# Fitting an antibody to the ribonuclease P protein

A phenylalanine sits on a helix of the ribonuclease P protein component from *Porphyromonas macacae*, beside a largely nonpolar patch of sheet edged with basic residues. This is the site for our binder, an antibody Fv.

Target sequence: MEPDKSPNTLTKAERLYLRDEIKDLFSNGKSFITYPLRVVYLLSDTPLQGVRCRIMVAVPKKRFKRAVKRNRIKRLIRESYRKNKHSWIAYLENNNKFAKVAFTMVGENLPDYKTIENAIKKTLYKIETQTLE

Starting design: VH: QVQLLESGGGLVQPGGSLRLSCAASGFDFDLVDMSWVRQAPGKGLEWVSGIIGGFDYPYYADSVKGRFTISRDNSKNTLYLQMNSLRAEDTAVYYCARTIPGEIQLGAFDYWGQGTLVTVSS VL: QSVLTQPPSASGTPGQRVTISCSGSSSNIGRNHVSWYQQLPGTAPKLLIYKNNERPSGVPDRFSGSKSGTSASLAISGLQSEDEADYYCSAWDRSLSEGVFGGGTKLTVL

Backbone model:
């Protein structure tokens, strides 16, 4: 966890790292693709302490063998979420819901911020508007 | 031309260990959910263990927890099942199976290997 | 014994429609997608149905799936002799955090 010196940094409470929470997400969650990302998410009534949503980010080593590139992609995803999360958090508050969301990179090429931001925006919109299954 | 090829089965005594391998080709192995499913002679299918692609988080059937370990080596496109403390009831054909891409949960196995036989007998 | 309950056998004559039931609970079929598998003697299982009613490429449309509440059904219309096989339903079980299978149904074509 990195101490938050900026209003746009993700706090530790917003990160999904506890084994039982990750297991719950992958056992009970739903998955879809907003290229270049694969998303697994779970909406529930079970409270998260101090936050409405926790996220995790993965970048596969096979596609991006250099740690510098993987860390850059992770940063792009976290930064994009941080900058675009406010209406999503309001949605969760208004519906008294809590969420866990996992992102992984399925694209082959190193993305730019605009590409990742579009995918994050589409992801949050799809979760908010998804009423089936 | 998705291919899955299991190996490592054989005869082992109770309490022994085996490591099964599944060589995968024809798809983006590290991003796909994979499972081991077994079938005892004359019996039905039993899911044993699975691993989530991209995140590599494992799940285990209660009957094998603490004894079996699923893992994958993405550089070799190979899925593994380490089986320790083997029992007679672990005797089965073990299949490597791939979850159809885009499915949200472990299951929906669109490709299966040929299976490898594990016999636990004294 | 099996978390999902299937009849142990089913039969029909060529050209008939047969159905195979699969009964589960709210922790599996009730909340999660059902898949169906065909297993011919001496072979690995083959996926027939996923997402309750979707057919993978290469599976004839005479195979269909449905789900209602905590139960699922596989229907085979225009029954053919090569449909003689074992059939399994499967789903993820949320409470167990496991994949689960039915006990299997042996289909005989008379």
């Amino acid at each position: 966890m990195e101490p938050d010196k900026s209003p746009n940094t993700l706090t530790k409470a917003e990160r999904l790292y506890l084994r039982d929470e990750i297991k719950d997400l992958f056992s009970n969650g739903k998955s879809f693709i907003t290229y270049p990302l694969r998303v697994v998410y779970l909406l529930s009534d079970t409270p998260l302490q101090g936050v409405r949503c926790r996220i995790m980010v993965a970048v596969p080593k096979k596609r991006f063998k250099r740690a510098v590139k993987r860390n850059r992609i992770k940063r792009l995803i976290r930064e994009s979420y941080r900058k675009n999360k406010h209406s999503w958090i309001a949605y969760l508050e208004n519906n008294n819901k809590f969420a866990k969301v996992a992102f992984t990179m399925v694209g082959e090429n190193l993305p730019d911020y605009k590409t990742i931001e579009n995918a994050i925006k589409k992801t949050l919109y799809k979760i908010e508007t998804q009423t089936l299954e | 031309q998705v291919q899955l090829l299991e190996s490592g089965g054989g005869l082992v005594q109770p309490g022994g260990s085996l490591r099964l391998s599944c060589a995968a080709s024809g798809f983006d192995f590290d991003l796909v959910d994979m499972s081991w499913v077994r079938q005892a002679p004359g019996k039905g299918l039993e899911w044993v263990s699975g691993i989530i692609g991209g995140f590599d988080y494992p799940y285990y059937a209660d009957s094998v927890k603490g004894r079996f370990t699923i893992s994958r080596d993405n550089s070799k496109n190979t899925l593994y099942l380490q089986m320790n403390s083997l029992r007679a009831e672990d005797t089965a054909v073990y299949y490597c199976a791939r979850t159809i891409p885009g499915e949200i949960q472990l299951g929906a196995f669109d490709y299966w290997g040929q299976g490898t036989l594990v016999t636990v007998s004294s | 014994q099996s978390v999902l309950t299937q009849p142990p056998s089913a039969s029909g004559t060529p050209g008939q429609r047969v159905t195979i039931s699969c009964s589960g609970s709210s922790s599996n079929i009730g909340r999660n997608h059902v898949s169906w598998y065909q297993q011919l003697p001496g072979t690995a299982p083959k996926l027939l149905i996923y997402k309750n009613n979707e057919r993978p490429s290469g599976v004839p449309d005479r195979f269909s799936g449905s789900k209602s509440g905590t139960s699922a059904s596989l229907a085979i219309s225009g029954l053919q002799s090569e449909d003689e096989a074992d059939y399994y339903c499967s789903a993820w079980d949320r409470s167990l955090s496991e994949g689960v299978f039915g006990g299997g149904t042996k289909l005989t074509v008379l």

Every structure and outcome here comes from computing and comparing predicted interfaces, and none is measured. Binder residues are marked VH or VL and numbered sequentially along each chain.

At the start, VH Ile52, Phe55, Tyr57 and Tyr59 surround that phenylalanine, target Phe26. VH Asp33 pairs with target Arg38, while VL meets target Ser27 and Asn28. Each candidate is compared with its parent, the best design so far.

## VH G54F

Could VH G54F boost binding?

Result: No, predicted binding falls sharply.

VH Gly54, in CDR-H2, only grazes target Ala58 and Thr104. With phenylalanine there, no reliable complex emerges. The loop may lack room for a ring, or need a backbone shape that glycine allows.

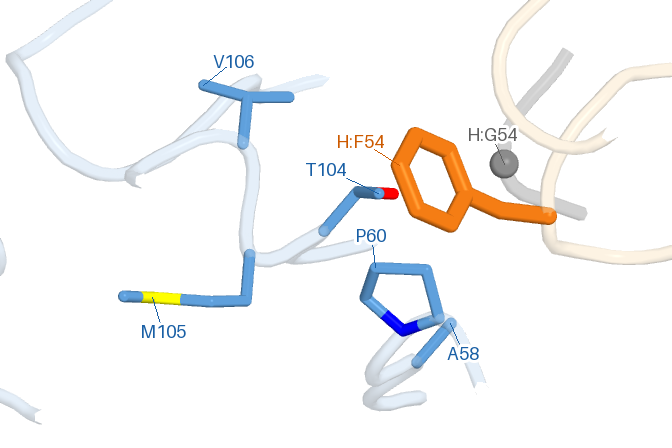
VH G54F near target Ala58 and Thr104, with the old side chain gray, the new one orange and target residues blue. These views use one predicted model apiece and draw its polar contacts as dashes; only those that persist from model to model count as bonds in the text.

## VH D28Q

What does VH D28Q do to binding?

Result: Nothing notable; predicted binding holds steady, and the parent stays.

In CDR-H1, VH Asp28 forms a salt bridge with target Arg63 but lies near the negative target Glu108. Neutral glutamine hydrogen-bonds to both, so losing an attraction and a repulsion may roughly cancel.

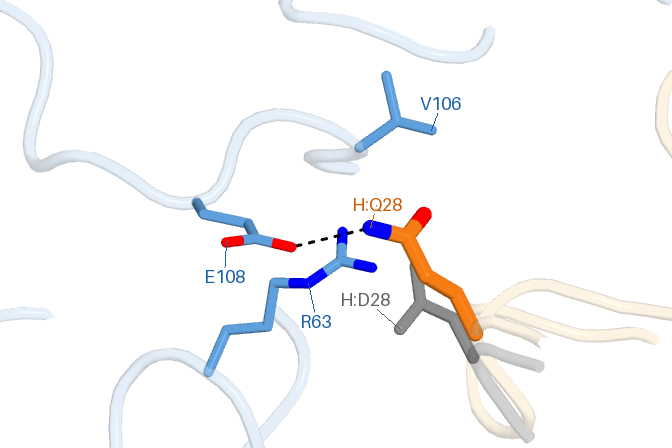
VH D28Q with target Arg63 and Glu108.

## VH D30Q

Up, down or flat: how does VH D30Q affect binding?

Result: Up, in the prediction, making this the new parent.

Both side chains rest against target Lys62, and elsewhere VH Ile104 loses touch with target Lys30. These contacts do not explain the gain.

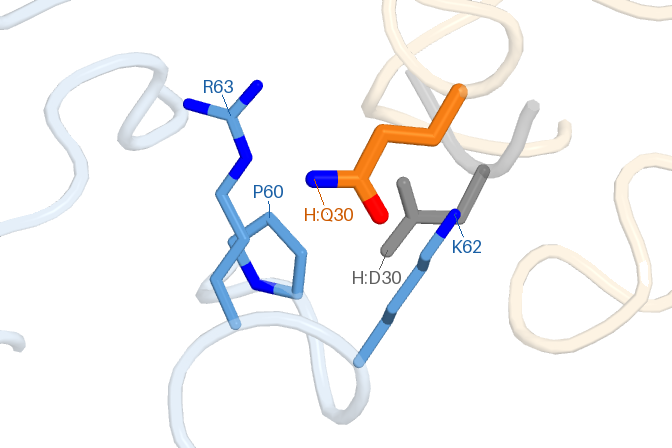
VH D30Q beside target Pro60, Lys62 and Arg63.

## VH F55L

True or false: VH F55L would boost affinity.

Result: False; predicted affinity drops steeply.

VH Phe55 nestles among target Phe26, Val40, Ala58, Ala102, Phe103 and Thr104. With leucine, the binder cannot be placed with confidence. Leucine is hydrophobic too, so the pocket probably needs the ring's size and flat shape.

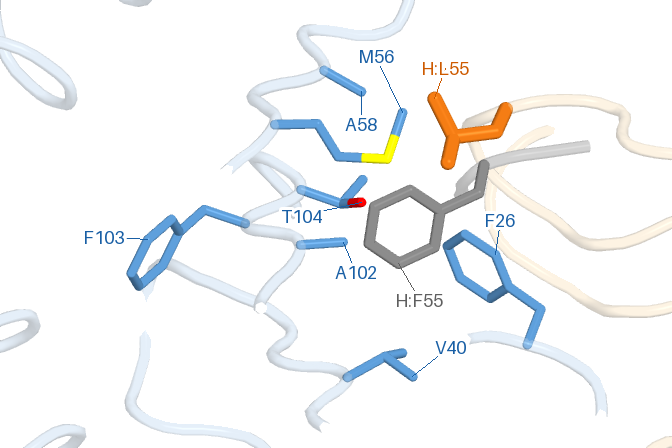
VH F55L among target Phe26, Val40, Ala58 and Phe103.

## VH Q30R, I52L and F55Y

Could VH Q30R, I52L and F55Y together boost binding?

Result: No, they are predicted to reduce it greatly.

In the parent, VH Gln30 touches target Lys62, while VH Ile52 and Phe55 meet target Phe26. The candidate has no dependable pose. Burying tyrosine's hydroxyl in a nonpolar pocket could be costly, but any of the substitutions may be responsible.

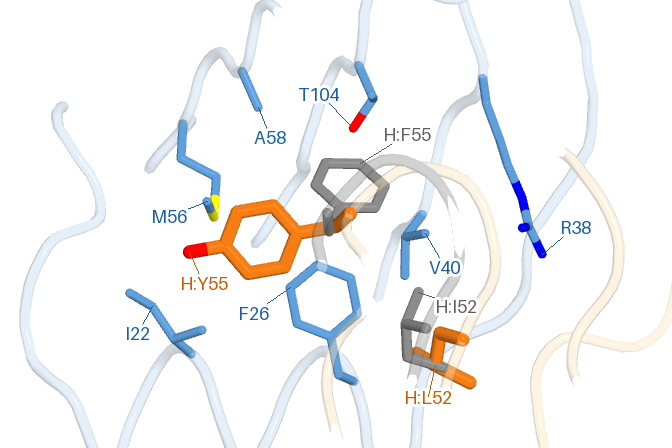
VH F55Y and I52L with target Phe26, Arg38 and Val40.

## VH D33Y

What does VH D33Y do to binding?

Result: It weakens predicted binding.

The salt bridge from VH Asp33 to target Arg38 gives way to glancing contacts with target Phe26 and Arg38. VH Tyr57 and Tyr59 also lose contacts with target Phe26. A neutral ring seems a poor replacement for the charge pair.

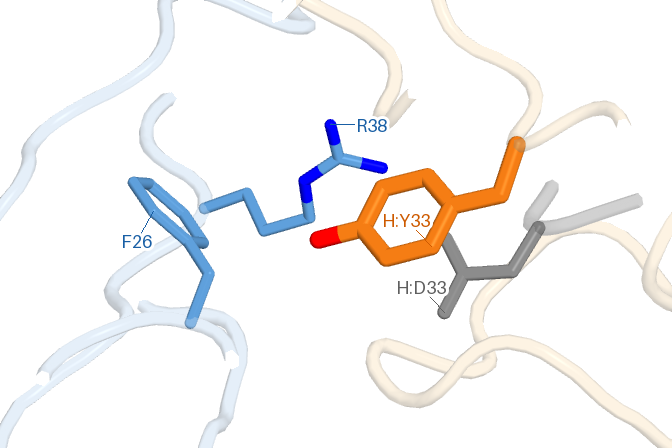
VH D33Y beside target Phe26 and Arg38.

## VH I104V

Up, down or flat: where does VH I104V take binding?

Result: Up, as modelled, and the substitution is carried forward.

In CDR-H3, VH Ile104 lies against target Ser31 and Val40. Valine instead meets target Lys30 and makes a backbone-to-backbone hydrogen bond with target Ser31. The shorter side chain may let the loop settle closer to that strand.

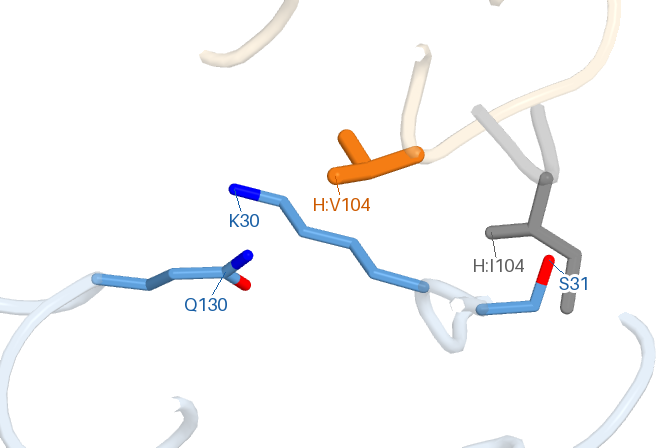
VH I104V near target Lys30 and Ser31, with the old binder laid onto the new pose.

## VH L31W

True or false: VH L31W would raise affinity.

Result: False; computed affinity goes far down.

VH Leu31, in CDR-H1, touches target Ile33 and Val106, and its backbone hydrogen-bonds to target Arg38. Tryptophan keeps all of this. Its bulk may be awkward, but the contacts leave the loss unexplained.

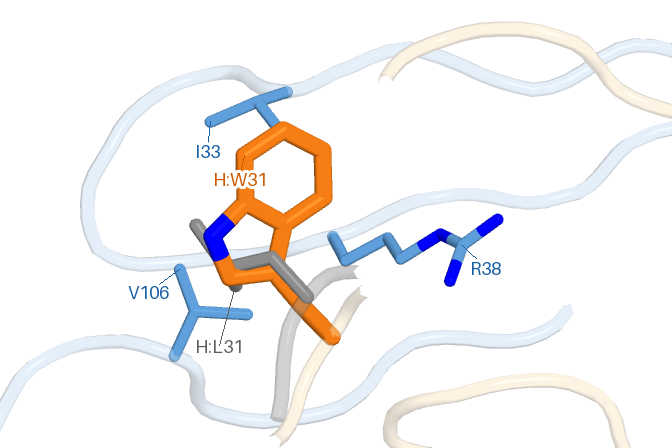
VH L31W with target Ile33, Arg38 and Val106, the old binder overlaid on the new pose.

## VH Q30D and L31W, VL S97G

Could VH Q30D and L31W with VL S97G improve binding?

Result: No, binding is expected to be much weaker.

VH Gln30 hydrogen-bonds to target Arg63 in this parent, whereas aspartate hardly reaches it. VH Trp31 keeps target Val106 but loses target Ile33 and Arg38, and VL Gly97 gives up serine's contact with target Ser27. The interface thins in several places, so the blame cannot be assigned.

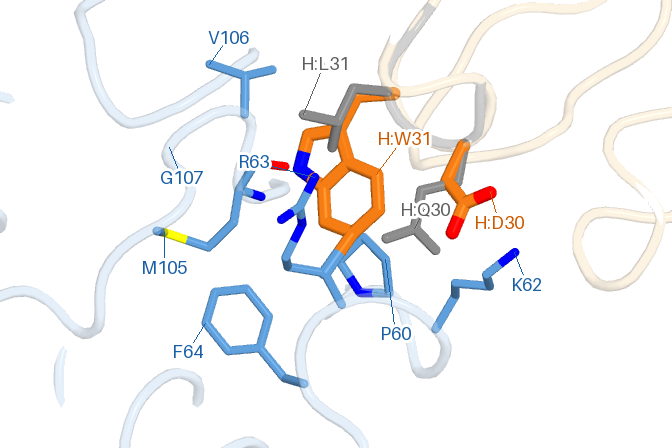
VH L31W and Q30D near target Arg63 and Val106, the old binder overlaid on the new pose.

## VH Y57V

What does VH Y57V do to binding?

Result: It weakens modelled binding.

VH Tyr57 leans on target Phe26. Valine touches both target Ile22 and Phe26, but the binder shifts, and VH Gly53 and Phe55 lose their hold on target Arg38. The larger ring may help set how CDR-H2 sits.

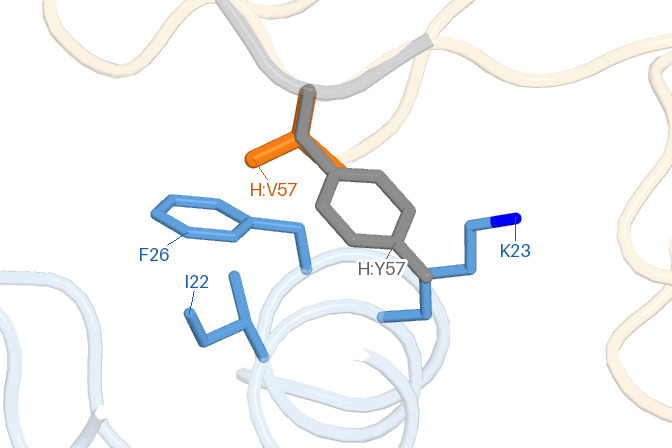
VH Y57V with target Ile22, Lys23 and Phe26, the old binder overlaid on the new pose.

## VH Q30D and V104P, VL R94G

Up, down or flat: how do VH Q30D and V104P with VL R94G affect binding?

Result: Up, by a wide predicted margin. All three pass into the new parent.

VH Asp30 turns glutamine's hydrogen bond with target Arg63 into a salt bridge. VH Pro104 keeps valine's contacts and adds a backbone hydrogen bond to target Ser31, while VH Gln105 gains one to the backbone of target Gly29. Proline's rigidity may steady the loop. In CDR-L3, VL Gly94 only skims the target near Asn28, as arginine does in the parent. This candidate alone cannot divide the credit.

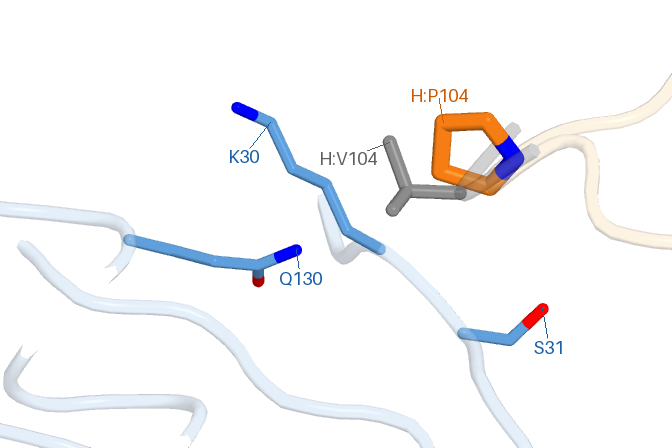
VH V104P beside target Lys30 and Ser31.

## VH L31W and Y57V, VL G94R

True or false: VH L31W and Y57V with VL G94R would boost affinity.

Result: False; predicted affinity stays level, and the parent is kept.

VH Trp31 spreads over target Ile33, Arg38 and Val106 but lacks leucine's backbone hydrogen bond. VH Val57 reaches beyond target Phe26 to Ile22 and Lys23, and VL Arg94 gains a hydrogen bond to target Asn28. Both VH substitutions hurt on their own earlier, but the binder shifts here, and its new position may offset their costs.

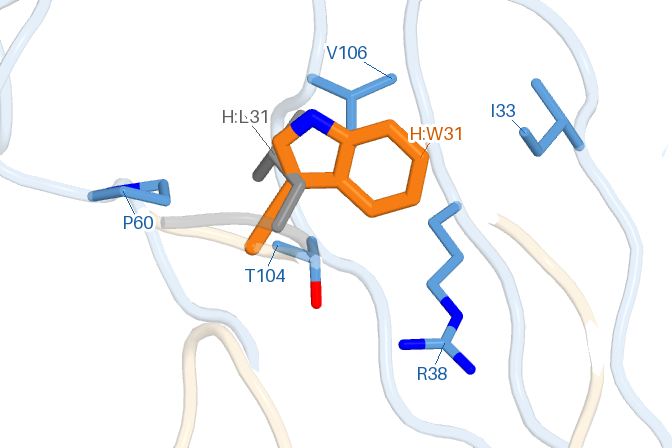
VH L31W among target Ile33, Arg38 and Val106, the old binder overlaid on the new pose.

## VL G94R

Could VL G94R alone boost binding?

Result: No, predicted binding is far weaker.

Arginine replaces glycine's faint contacts with a hydrogen bond to target Asn28. Elsewhere, VH Phe55 loses target Val39, and VH Arg72 loses its backbone hydrogen bond to target Lys62. This isolates glycine as valuable in this parent, perhaps because it lets the rest of the interface seat better.

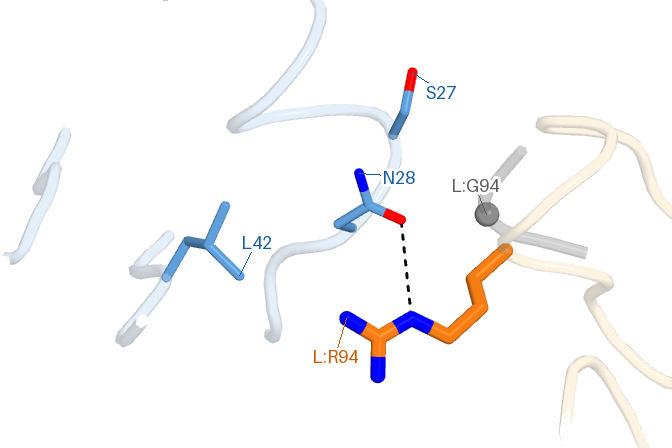
VL G94R near target Ser27 and Asn28.

## VH L31W and P104V, VL G94R

What do VH L31W and P104V with VL G94R do to binding?

Result: They weaken computed binding severely.

The binder moves, and VH Val104 retains none of proline's steady contacts with target Lys30 and Ser31. VH Trp31 adds contact with target Ile33, and VL Arg94 bonds to target Asn28, apparently without compensating. Those two substitutions are each harmful alone, so proline's own worth remains uncertain.

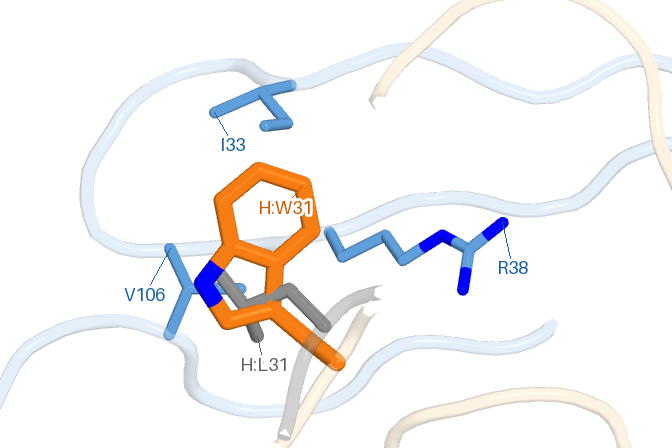
VH L31W beside target Ile33, Arg38 and Val106, the old binder overlaid on the new pose.

## VH D30S and Y59T, VL S97L

Up, down or flat: where do VH D30S and Y59T with VL S97L take binding?

Result: Down, and steeply, in the prediction.

VH Ser30 cannot keep the salt bridge to target Arg63. VH Tyr59 lies against target Phe26 and hydrogen-bonds to its backbone, whereas the shorter threonine makes no lasting contact. VL Leu97 touches target Ser27 but lacks serine's hydrogen bond. Each substitution removes a polar interaction, and any could contribute.

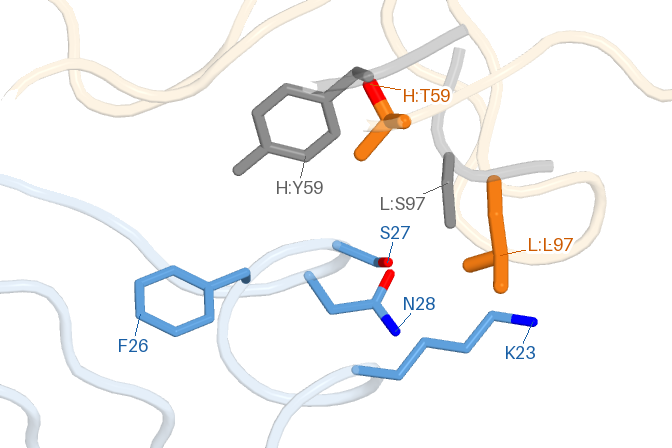
VL S97L and VH Y59T with target Phe26 and Ser27.

## VH Y57V on the current parent

True or false: VH Y57V would boost affinity in this background.

Result: False; predicted affinity goes down.

Valine keeps tyrosine's contact with target Phe26 and adds target Ile22 and Lys23. Once again the binder shifts, separating VH Gly53 and Phe55 from target Arg38. The repeat supports a positioning role for tyrosine.

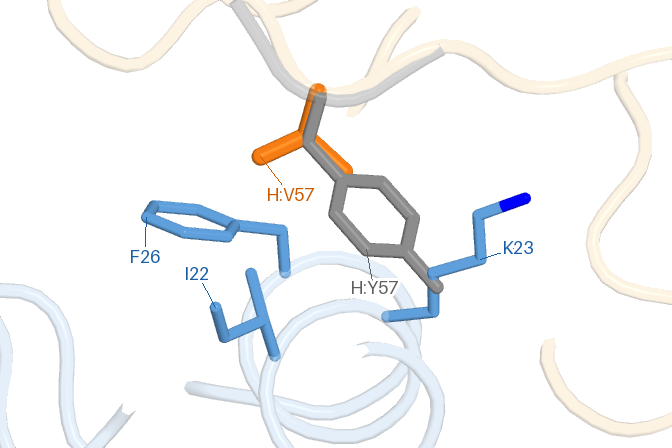
VH Y57V near target Ile22, Lys23 and Phe26, the old binder overlaid on the new pose.

## The resulting design

The best design is the candidate that brings in VH Q30D, VH V104P and VL R94G.

Final sequence: VH: QVQLLESGGGLVQPGGSLRLSCAASGFDFDLVDMSWVRQAPGKGLEWVSGIIGGFDYPYYADSVKGRFTISRDNSKNTLYLQMNSLRAEDTAVYYCARTIPGEPQLGAFDYWGQGTLVTVSS VL: QSVLTQPPSASGTPGQRVTISCSGSSSNIGRNHVSWYQQLPGTAPKLLIYKNNERPSGVPDRFSGSKSGTSASLAISGLQSEDEADYYCSAWDGSLSEGVFGGGTKLTVL

With VH Asp30 restored, it differs from the start only by VH I104P and VL R94G. Its interface is confidently modelled, and its predicted binding is far better than the starting design's.

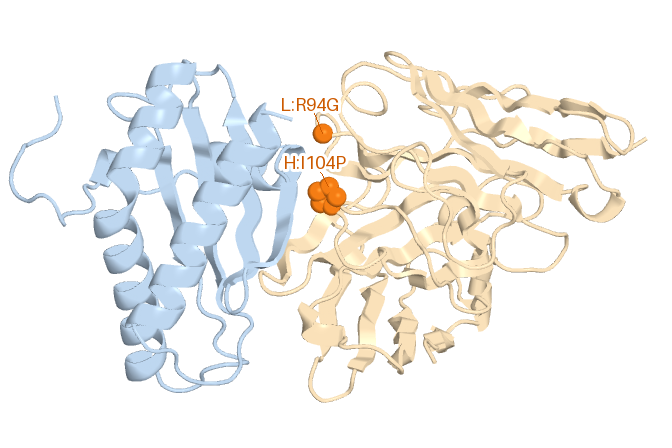
The final complex, with the target pale blue, the binder pale orange and side chains that differ from the start as orange spheres.

## What this target wants

The predictions favor an aromatic core around target Phe26: VH Phe55 in the nonpolar pocket, VH Tyr57 alongside, and tiny VH Gly54 in the same loop. VH Ile52 and Tyr59 complete the cluster, though neither is tested alone.

Around that core, they favor an acidic VH Asp33 facing target Arg38, a moderately sized VH Leu31, and glycine over arginine at VL position 94. A compact residue suits VH position 104, where the backbone can pair with target Ser31: valine beats isoleucine, and the best design has proline. VH position 30 accommodates aspartate or glutamine, as does VH position 28.

The predictions argue against bulky rings at VH positions 31, 33 and 54, against shrinking the aromatics at VH positions 55 and 57, and against stripping several polar contacts at once. An added local contact can come with a poorer fit overall, so judge each substitution by the whole interface.